# Side-chain swaps in an antibody Fv designed against an ABM domain-containing protein

The target is a bacterial ABM domain-containing protein: MSYKVVLVFDLVQGMADEELRRSQEDGSFPNLLAAQPGFREFELVKVNESKTLSIQTWETEKDWWQALETVRQQAASTAADPPRENILISRDFLGGWVKAHRAVGG

The starting Fv, numbered sequentially along each chain, is: VH: QVQLVQSGAEVKKPGSSVKVSCKASGYTFTGPVINWVRQAPGQGLEWMGRVFLDSGETDYAEKFKKRVTITADKSTSTAYMELSSLRSEDTAVYYCARTDLDYLDLAYWGQGTLVTVSS VL: EIVLTQSPDFQSVTPKEKVTITCSANSALGFVYWYQQKPDQSPKLWVHGDSSLASGVPSRFSGSGSGTDFTLTINSLEAEDAATYYCHHVLKGLQTFGGGTKVEIK

The predicted pose of the binder on its target:
């Protein structure tokens, strides 16, 4: 059984590709999460020019929360480089346990 | 709007157990993380543990690990904290508090439940 | 185990004066949270981990610090600021509060 997390990012108009680029850098928040216990995978999705998704799979709900706590502390410990323009307007998330799975082929 | 409503005050004898409830309402996302924090009279805040309401998974502070059991009933959105082998120094106000989903701090607190242990 | 030591335990301050509350950790942290508690009330979140103020907190409050030393400052004490303040830290499911600092009006 696995736990899914979907993060929805609303961005400054036109900034979706920039958000995706930032998300894939070494030391980015998604890559720091990927190093945490219980992580399985993530997918980054462009919805439109002002909206992206992060779809993540974790072994457990607790693993995800503990990873967030750890990475937030790690990210805050690095001295800020010159501040980047903030392109995030809002962020929402949904989480849940996988109850059914179907894959094509084999 | 998130609300946390706790069960009423209790008076207990040493050696007994107490079970405090915390009903969460007003949330619209996957189940919250409910923490238990106590405060003895004139003392500071002391974290006891937490439960993830959807899974029932828990984390416990080492000090309480052998005497506290934290549980969840997802169908009623209620968390419970049971403290056993009560002593007079367990007299305290027991709070439940919900972890905020974005900031990860304790943004929402119950009203507190006074547990008095009198010998 | 993370230990948070607040100082002073207690201070009595003349209105309009500056209040400084410190929270020292036994190892380096990214950030701490701050809470205000008035007598016979539940604690209230006061300062987020990114040092932004919780909703409704007056701008005379500020949080700062890094590494092992964190500070909550009240630039000009008002009567309604008399309360006990706690720092708080979360990492990998373990949580710790400082011992609290009680602030009174002289």
């Amino acid at each position: 059984m696995s736990y899914k997390v979907v993060l929805v990012f609303d961005l400054v108009q036109g900034m979706a590709d920039e958000e995706l680029r930032r998300s894939q850098e070494d030391g980015s928040f998604p890559n720091l999460l990927a190093a945490q216990p219980g992580f399985r995978e993530f997918e980054l999705v462009k919805v439109n020019e002002s909206k992206t998704l992060s779809i993540q799979t974790w072994e457990t709900e607790k693993d995800w929360w503990q990873a967030l706590e750890t990475v937030r502390q790690q990210a805050a410990s690095t001295a800020a480089d010159p501040p980047r323009e903030n392109i995030l307007i809002s962020r929402d998330f949904l989480g849940g346990w996988v109850k059914a799975h179907r894959a094509v082929g084999g | 709007q998130v609300q946390l409503v706790q069960s009423g005050a209790e008076v207990k004898k040493p050696g007994s157990s107490v079970k405090v409830s915390c009903k969460a309402s007003g949330y619209t996302f996957t189940g919250p993380v409910i923490n238990w924090v106590r405060q003895a009279p004139g003392q500071g805040l002391e974290w006891m543990g937490r439960v993830f309401l959807d899974s029932g998974e828990t984390d416990y502070a080492e000090k309480f690990k052998k005497r506290v059991t934290i549980t969840a009933d997802k169908s009623t959105s209620t968390a419970y904290m049971e403290l056993s082998s009560l002593r007079s120094e367990d007299t305290a106000v027991y709070y439940c508090a919900r972890t905020d989903l974005d900031y990860l701090d304790l943004a929402y607190w119950g009203q507190g439940t006074l547990v008095t242990v009198s010998s | 185990e993370i230990v948070l030591t607040q100082s002073p335990d207690f201070q009595s301050v003349t209105p309009k004066e500056k209040v400084t509350i410190t929270c020292s950790a036994n190892s380096a942290l990214g950030f701490v949270y701050w809470y205000q508690q008035k007598p016979d009330q539940s604690p209230k979140l006061w300062v987020h981990g990114d040092s932004s103020l919780a909703s409704g907190v007056p701008s005379r409050f500020s949080g700062s610090g890094s590494g092992t030393d964190f500070t909550l400052t009240i630039n000009s004490l008002e009567a309604e600021d008399a309360a006990t303040y706690y720092c708080h830290h979360v990492l990998k499911g373990l949580q710790t509060f400082g011992g609290g600092t009680k602030v009174e009006i002289k």

All structures and changes in binding described here are computed predictions, and none has been checked by experiment.

Mutant 1. Heavy-chain Val33Pro with Asp102Glu is predicted to be helpful and becomes the current lead. In CDR-H1, proline rests against target Trp65 as valine did, and heavy-chain Pro32 now meets that ring too. In CDR-H3, the longer acid keeps the salt bridge to target Arg91 and the backbone hydrogen bond with Arg72. The swapped residues keep their partners, so the gain may come from a subtle adjustment of the loops.

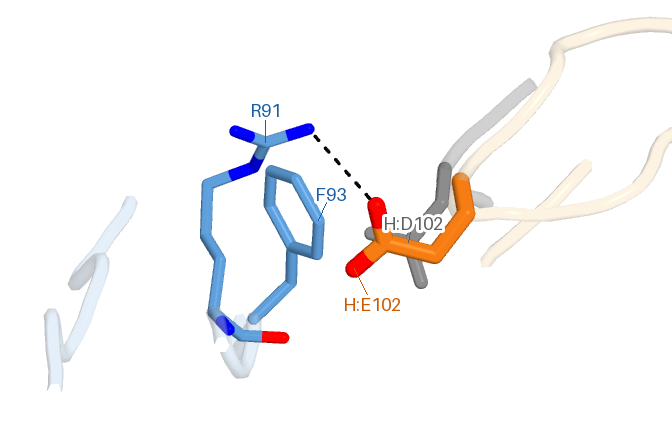
Heavy-chain Asp102Glu near target Arg91 and Phe93, with the old side chain in gray, the new one in orange and target residues in blue. The close-ups each come from a single predicted structure, whose polar contacts are dashed; the text counts only contacts that most of the models share.

Mutant 2. Heavy-chain Gly31Phe with light-chain Gly30Ala is less likely to bind, by the model, and is set aside. The phenylalanine, like the glycine, only grazes target Glu61 and Trp65. The alanine, in CDR-L1, adds packing against helical target residues Gln73, Ala76 and Ser77, but neighboring light-chain Phe31 loses its backbone hydrogen bond with Gln73. Even a methyl group may disturb this loop's fit.

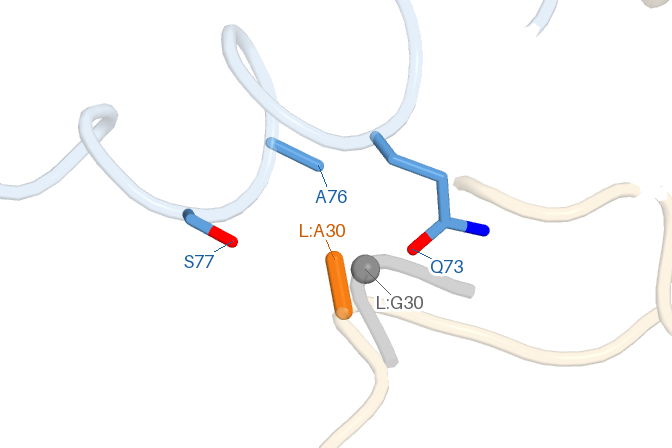
Light-chain Gly30Ala beside target Gln73, Ala76 and Ser77.

Mutant 3. Heavy-chain Glu57Trp with Asp59Tyr is predicted to be severely damaging and is discarded. In CDR-H2, Glu57 had hydrogen-bonded to target Thr60 and the backbone of Glu61 and Lys62, while Asp59 formed a salt bridge with Lys62. Both rings lie against that lysine and the tyrosine still bonds to target Gln66, but the other bonds disappear. Aromatic packing seems a poor substitute for carboxylates at this polar patch.

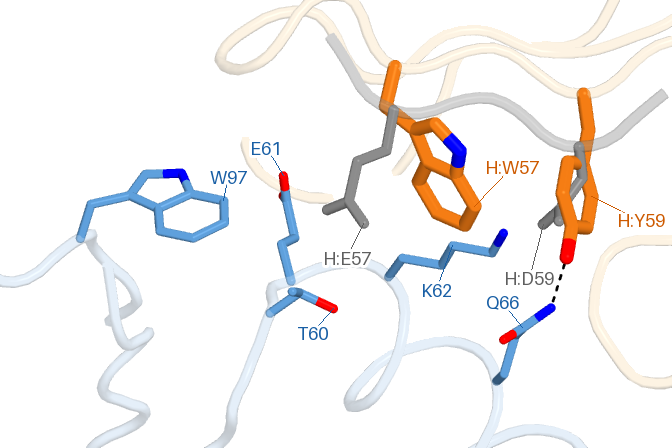
Heavy-chain Glu57Trp and Asp59Tyr with target Thr60, Glu61, Lys62, Gln66 and Trp97.

Mutant 4. Heavy-chain Ser55Met with Leu101Phe is more likely to bind, by the model, and takes over as the current lead. Methionine, in CDR-H2, gives up the serine's hydrogen bonds with target Glu61 and packs against Met1 as well as Trp97. Phenylalanine, in CDR-H3, keeps the leucine's partners, target Trp65 and Phe93. Larger nonpolar groups plausibly suit these aromatic surfaces, although the two contributions cannot be separated.

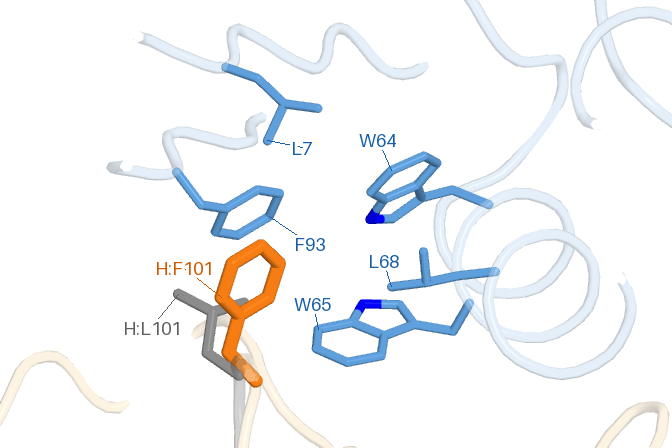
Heavy-chain Leu101Phe among target Leu7, Trp64, Trp65, Leu68 and Phe93.

Mutant 5. Heavy-chain Phe52Tyr with light-chain Val90His is predicted to be harmless but no better, so the current lead stays. In CDR-H2, tyrosine covers target Glu61, Lys62 and Trp65 just as phenylalanine does. In CDR-L3, histidine takes over the valine's contact with target Glu69. Neither new polar group finds a hydrogen-bond partner on the target.

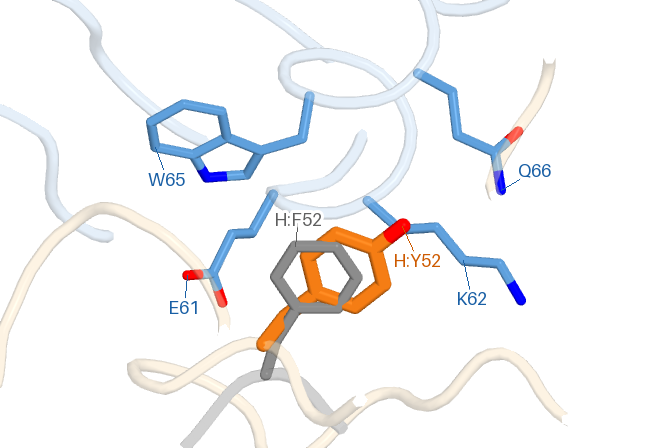
Heavy-chain Phe52Tyr against target Glu61, Lys62, Trp65 and Gln66.

Mutant 6. Heavy-chain Glu57Pro with light-chain Leu91Asn is much less likely to bind, by the model, and is dropped. Proline cannot reproduce the glutamate's hydrogen bonds to target Thr60 and the Lys62 backbone, and it hardly reaches the surface. Asparagine, in CDR-L3, loses the leucine's packing on target Thr70 and Gln73. Both chains thus loosen their modelled hold.

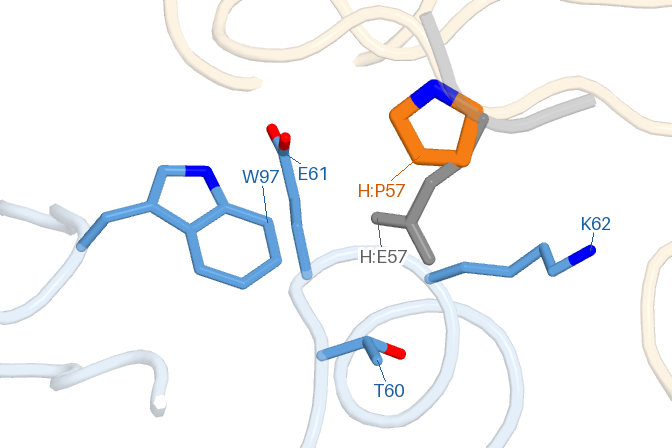
Heavy-chain Glu57Pro near target Thr60, Glu61, Lys62 and Trp97.

Mutant 7. Heavy-chain Glu102Asp with light-chain Leu91Phe is predicted to be tolerated, with no gain, and is not carried forward. The restored aspartate still pairs with target Arg91, and phenylalanine occupies the leucine's place on Thr70 and Gln73. Either acid appears to serve at heavy-chain 102, which hints that Val33Pro mattered more in mutant 1.

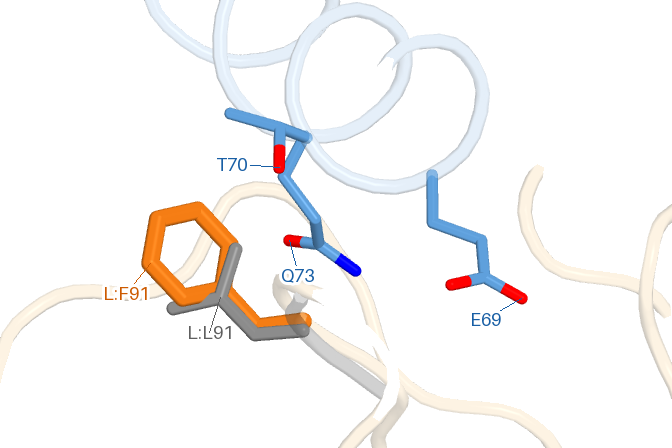
Light-chain Leu91Phe beside target Glu69, Thr70 and Gln73.

Mutant 8. Heavy-chain Leu104Tyr with light-chain Gly30Arg is predicted to be harmful and is not kept. Tyrosine retains the CDR-H3 leucine's contacts with target Trp65, Leu68, Glu69 and Arg72, while arginine spreads along the helix from Gln73 to Ser77. Light-chain Asp50 gains a salt bridge to target Arg72, but heavy-chain Glu102 loses its bonds with both Arg72 and Arg91. The added bulk may displace interactions worth more than those it creates.

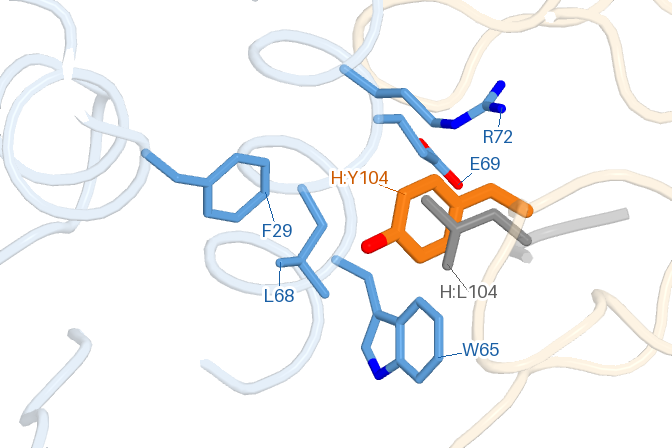
Heavy-chain Leu104Tyr with target Phe29, Trp65, Leu68, Glu69 and Arg72.

Mutant 9. Heavy-chain Leu104Trp, again with light-chain Gly30Arg, is less likely to bind, by the model, leaving the current lead in place. Tryptophan hydrogen-bonds to target Glu69 but no longer packs against Leu68 or Arg72. The arginine bonds to the target Arg72 backbone, while light-chain Phe31 loses its bond with Gln73. Because mutants 8 and 9 share Gly30Arg, that swap could account for both results.

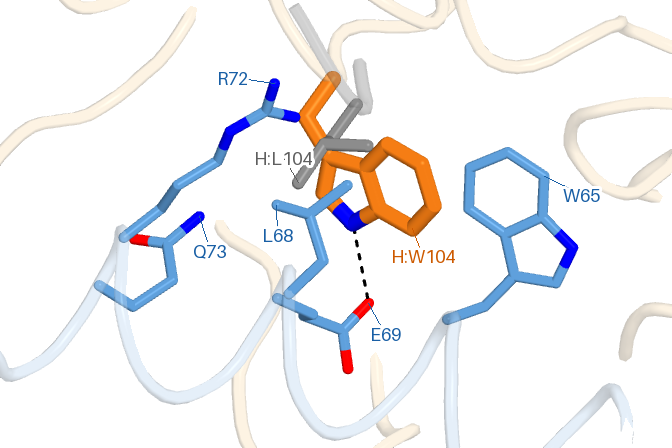
Heavy-chain Leu104Trp with target Trp65, Leu68, Glu69, Arg72 and Gln73.

Mutant 10. Heavy-chain Gly31Leu with Pro32Tyr is predicted to be advantageous and is adopted as the current lead. Where glycine made almost no contact, leucine lies along target strand residues Phe93, Leu94 and Gly95. Tyrosine keeps the proline's contact with target Trp65 and adds Phe93, and heavy-chain Phe101 now reaches target Leu7 and Leu68. The pair appears to complete a hydrophobic cluster spanning helix and sheet. Size alone is probably insufficient, since phenylalanine at heavy-chain 31 did not engage this strand in mutant 2.

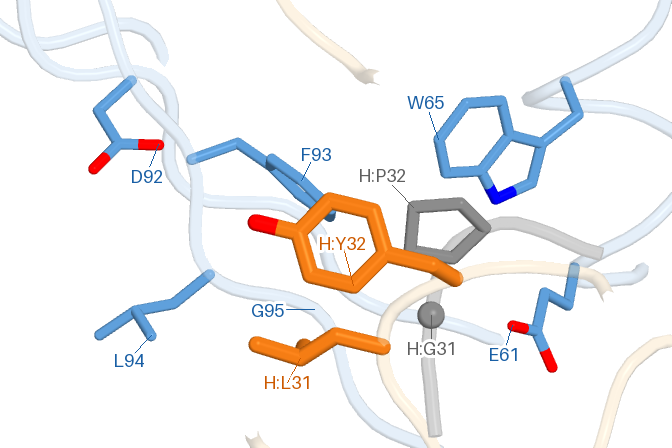
Heavy-chain Gly31Leu and Pro32Tyr with target Glu61, Trp65 and the stretch from Asp92 to Gly95.

Mutant 11. Light-chain Lys92Arg with Gly93Pro is about as likely to bind as the current lead, by the model, and is not retained. The lysine only brushed the target, and neither new CDR-L3 residue makes a lasting contact. The glycine's backbone hydrogen bond with target Glu69 is lost, so it may be dispensable, or offset by new backbone bonds from CDR-H2 to target Glu61 and Trp97.

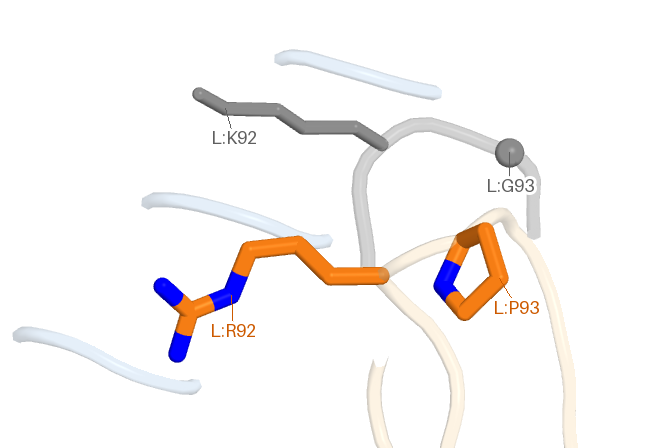
Light-chain Lys92Arg and Gly93Pro, with the old binder laid onto the new pose and no target residue near enough to draw.

Mutant 12. Heavy-chain Leu31Asn with Phe52Lys is predicted to be strongly harmful and is rejected. The model cannot place this binder reliably, so its new contacts are unknown. The swaps replace the leucine on the target Phe93 strand with a polar group, and the ring over Trp65 with a positive charge that could sit near target Lys62. Losing both nonpolar supports is a plausible cause.

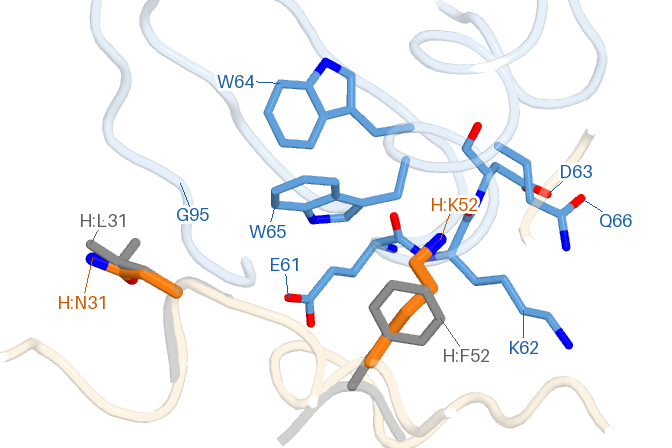
Heavy-chain Leu31Asn and Phe52Lys laid onto the earlier design's pose, near target Glu61 to Gln66 and Gly95.

Mutant 13. Heavy-chain Phe101His with light-chain Gly30Thr is predicted to be damaging, and the current lead stands. Histidine still touches target Trp65 and Phe93 but gives up Leu7, Leu68, Arg91 and Asp92, suggesting that a smaller, polar ring fills this site poorly. Threonine adds hydrogen bonds to target Gln73, yet the pair still loses ground.

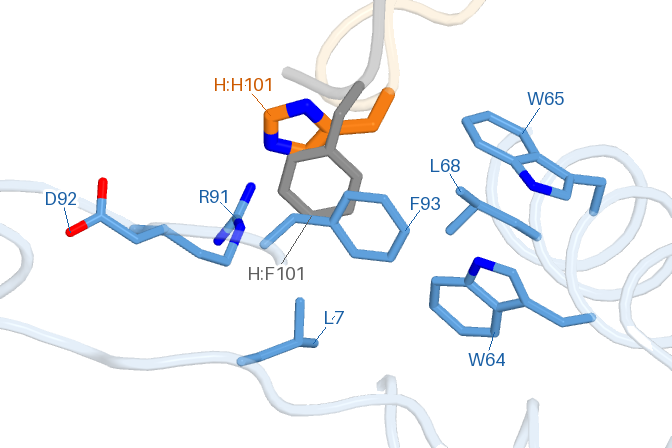
Heavy-chain Phe101His among target Leu7, Trp64, Trp65, Leu68, Arg91, Asp92 and Phe93.

Mutant 14. Heavy-chain Glu57Arg with Asp59Tyr is far less likely to bind, by the model, and is abandoned. The Fv adopts a different pose, with arginine at target Val12 and Gln13 and tyrosine on Ile89. Removing both acids around target Lys62 and introducing a positive charge probably makes the original site unfavorable.

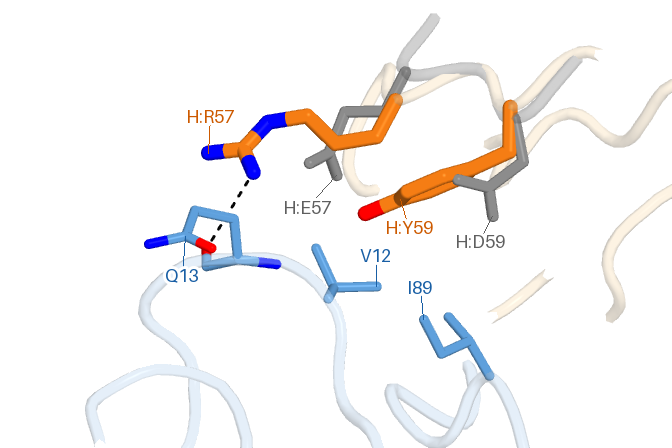
Heavy-chain Glu57Arg and Asp59Tyr near target Val12, Gln13 and Ile89, with the old binder laid onto the new pose.

Mutant 15. Heavy-chain Glu57Tyr with light-chain Gly30Glu is predicted to be very harmful and goes no further. Tyrosine packs against target Thr60, Lys62 and Trp97 but makes none of the glutamate's hydrogen bonds. The new light-chain glutamate leans on target Gln73, while light-chain Phe31 loses its bond there. Heavy-chain Asp59 is unchanged this time, which strengthens the inference that Glu57 matters in its own right.

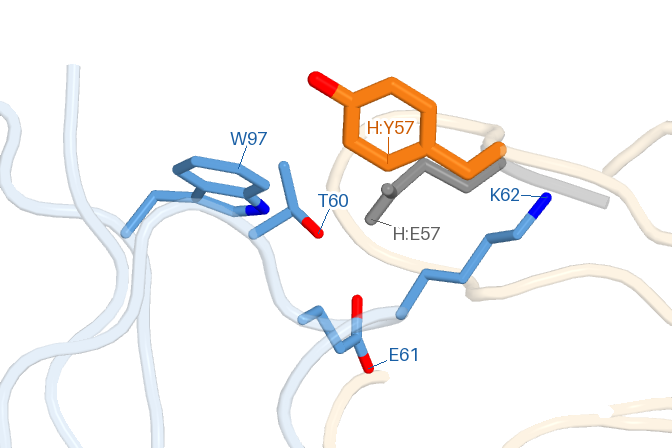
Heavy-chain Glu57Tyr beside target Thr60, Glu61, Lys62 and Trp97.

Mutant 16. Heavy-chain Tyr32Leu with Glu102Trp is less likely to bind, by the model, and is set aside. Leucine keeps contact with target Trp65 but falls short of Phe93. Tryptophan lies against target Arg91 without being able to form the salt bridge. Either the thinner hydrophobic cluster or the missing charge pair could explain the decline.

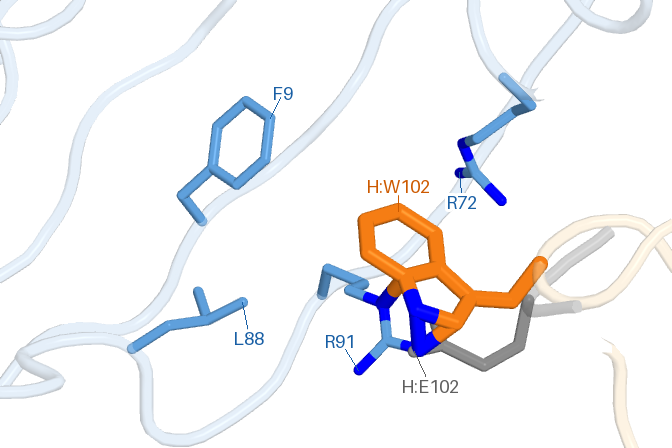
Heavy-chain Glu102Trp near target Phe9, Arg72, Leu88 and Arg91.

Mutant 17. Heavy-chain Phe52Gly with light-chain Gly93Ser is predicted to be highly damaging and is discarded. Glycine removes the ring that covered target Glu61, Lys62 and Trp65, and heavy-chain Glu57 and Asp59 lose their bonds to Thr60 and Gln66, respectively. Serine keeps the backbone bond with target Glu69 and adds one to Gln66. The missing ring is the likelier cause, as it may also support the neighboring polar contacts.

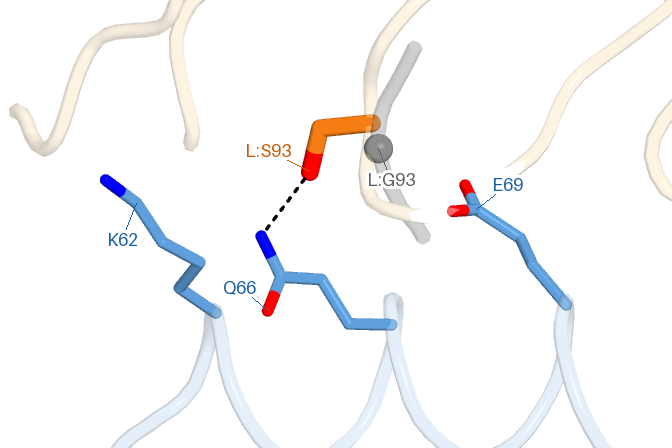
Light-chain Gly93Ser near target Lys62, Gln66 and Glu69.

Mutant 18. Light-chain Phe31Ala with Gly93Arg is predicted to be harmful and is not adopted. Alanine keeps the backbone bond with target Gln73 but loses the ring's packing on Arg72, Gln73 and Ala76. Arginine gives up the bond with target Glu69 and brings its positive charge close to Lys62. Lost packing and charge repulsion may both contribute.

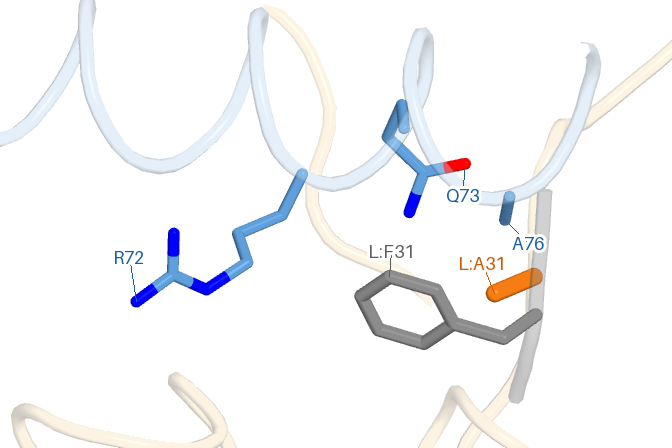
Light-chain Phe31Ala beside target Arg72, Gln73 and Ala76.

The best design is mutant 10, which carries heavy-chain Gly31Leu, Pro32Tyr, Val33Pro, Ser55Met, Leu101Phe and Asp102Glu with the original light chain. By the model, it is far more likely to bind than the starting Fv, and its interface is predicted with confidence.

Its sequence is: VH: QVQLVQSGAEVKKPGSSVKVSCKASGYTFTLYPINWVRQAPGQGLEWMGRVFLDMGETDYAEKFKKRVTITADKSTSTAYMELSSLRSEDTAVYYCARTDFEYLDLAYWGQGTLVTVSS VL: EIVLTQSPDFQSVTPKEKVTITCSANSALGFVYWYQQKPDQSPKLWVHGDSSLASGVPSRFSGSGSGTDFTLTINSLEAEDAATYYCHHVLKGLQTFGGGTKVEIK

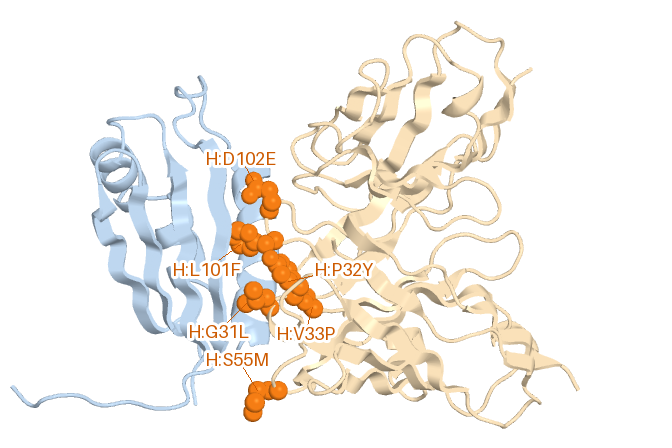
The whole final complex, with the target in pale blue, the binder in pale orange and side chains that differ from the start as orange spheres.

Against this target, the predictions favor a hydrophobic center with acidic residues at its edges. Target Trp65, Leu68 and the Phe93 strand are best covered by heavy-chain Leu31, Tyr32, Pro33, Phe101 and Leu104, with phenylalanine or tyrosine at 52 and Met55 on nearby target Trp97. At the edges, they favor heavy-chain Glu57 and Asp59 around target Thr60, Lys62 and Gln66, and either acid at heavy-chain 102 facing Arg91. Heavy-chain Arg50 pairs with target Glu69 but was never varied. Along the helix around target Gln73, the preferred light-chain residues are Gly30, Phe31 and leucine or phenylalanine at 91.

Because the swaps came in pairs, preferences at single positions remain inferences. The predictions argue most strongly against replacing heavy-chain Glu57 or removing the ring at heavy-chain 52. They also disfavor positive charge near target Lys62, small or polar residues in the hydrophobic center, and any of the side chains tried at light-chain 30, even those that add contacts.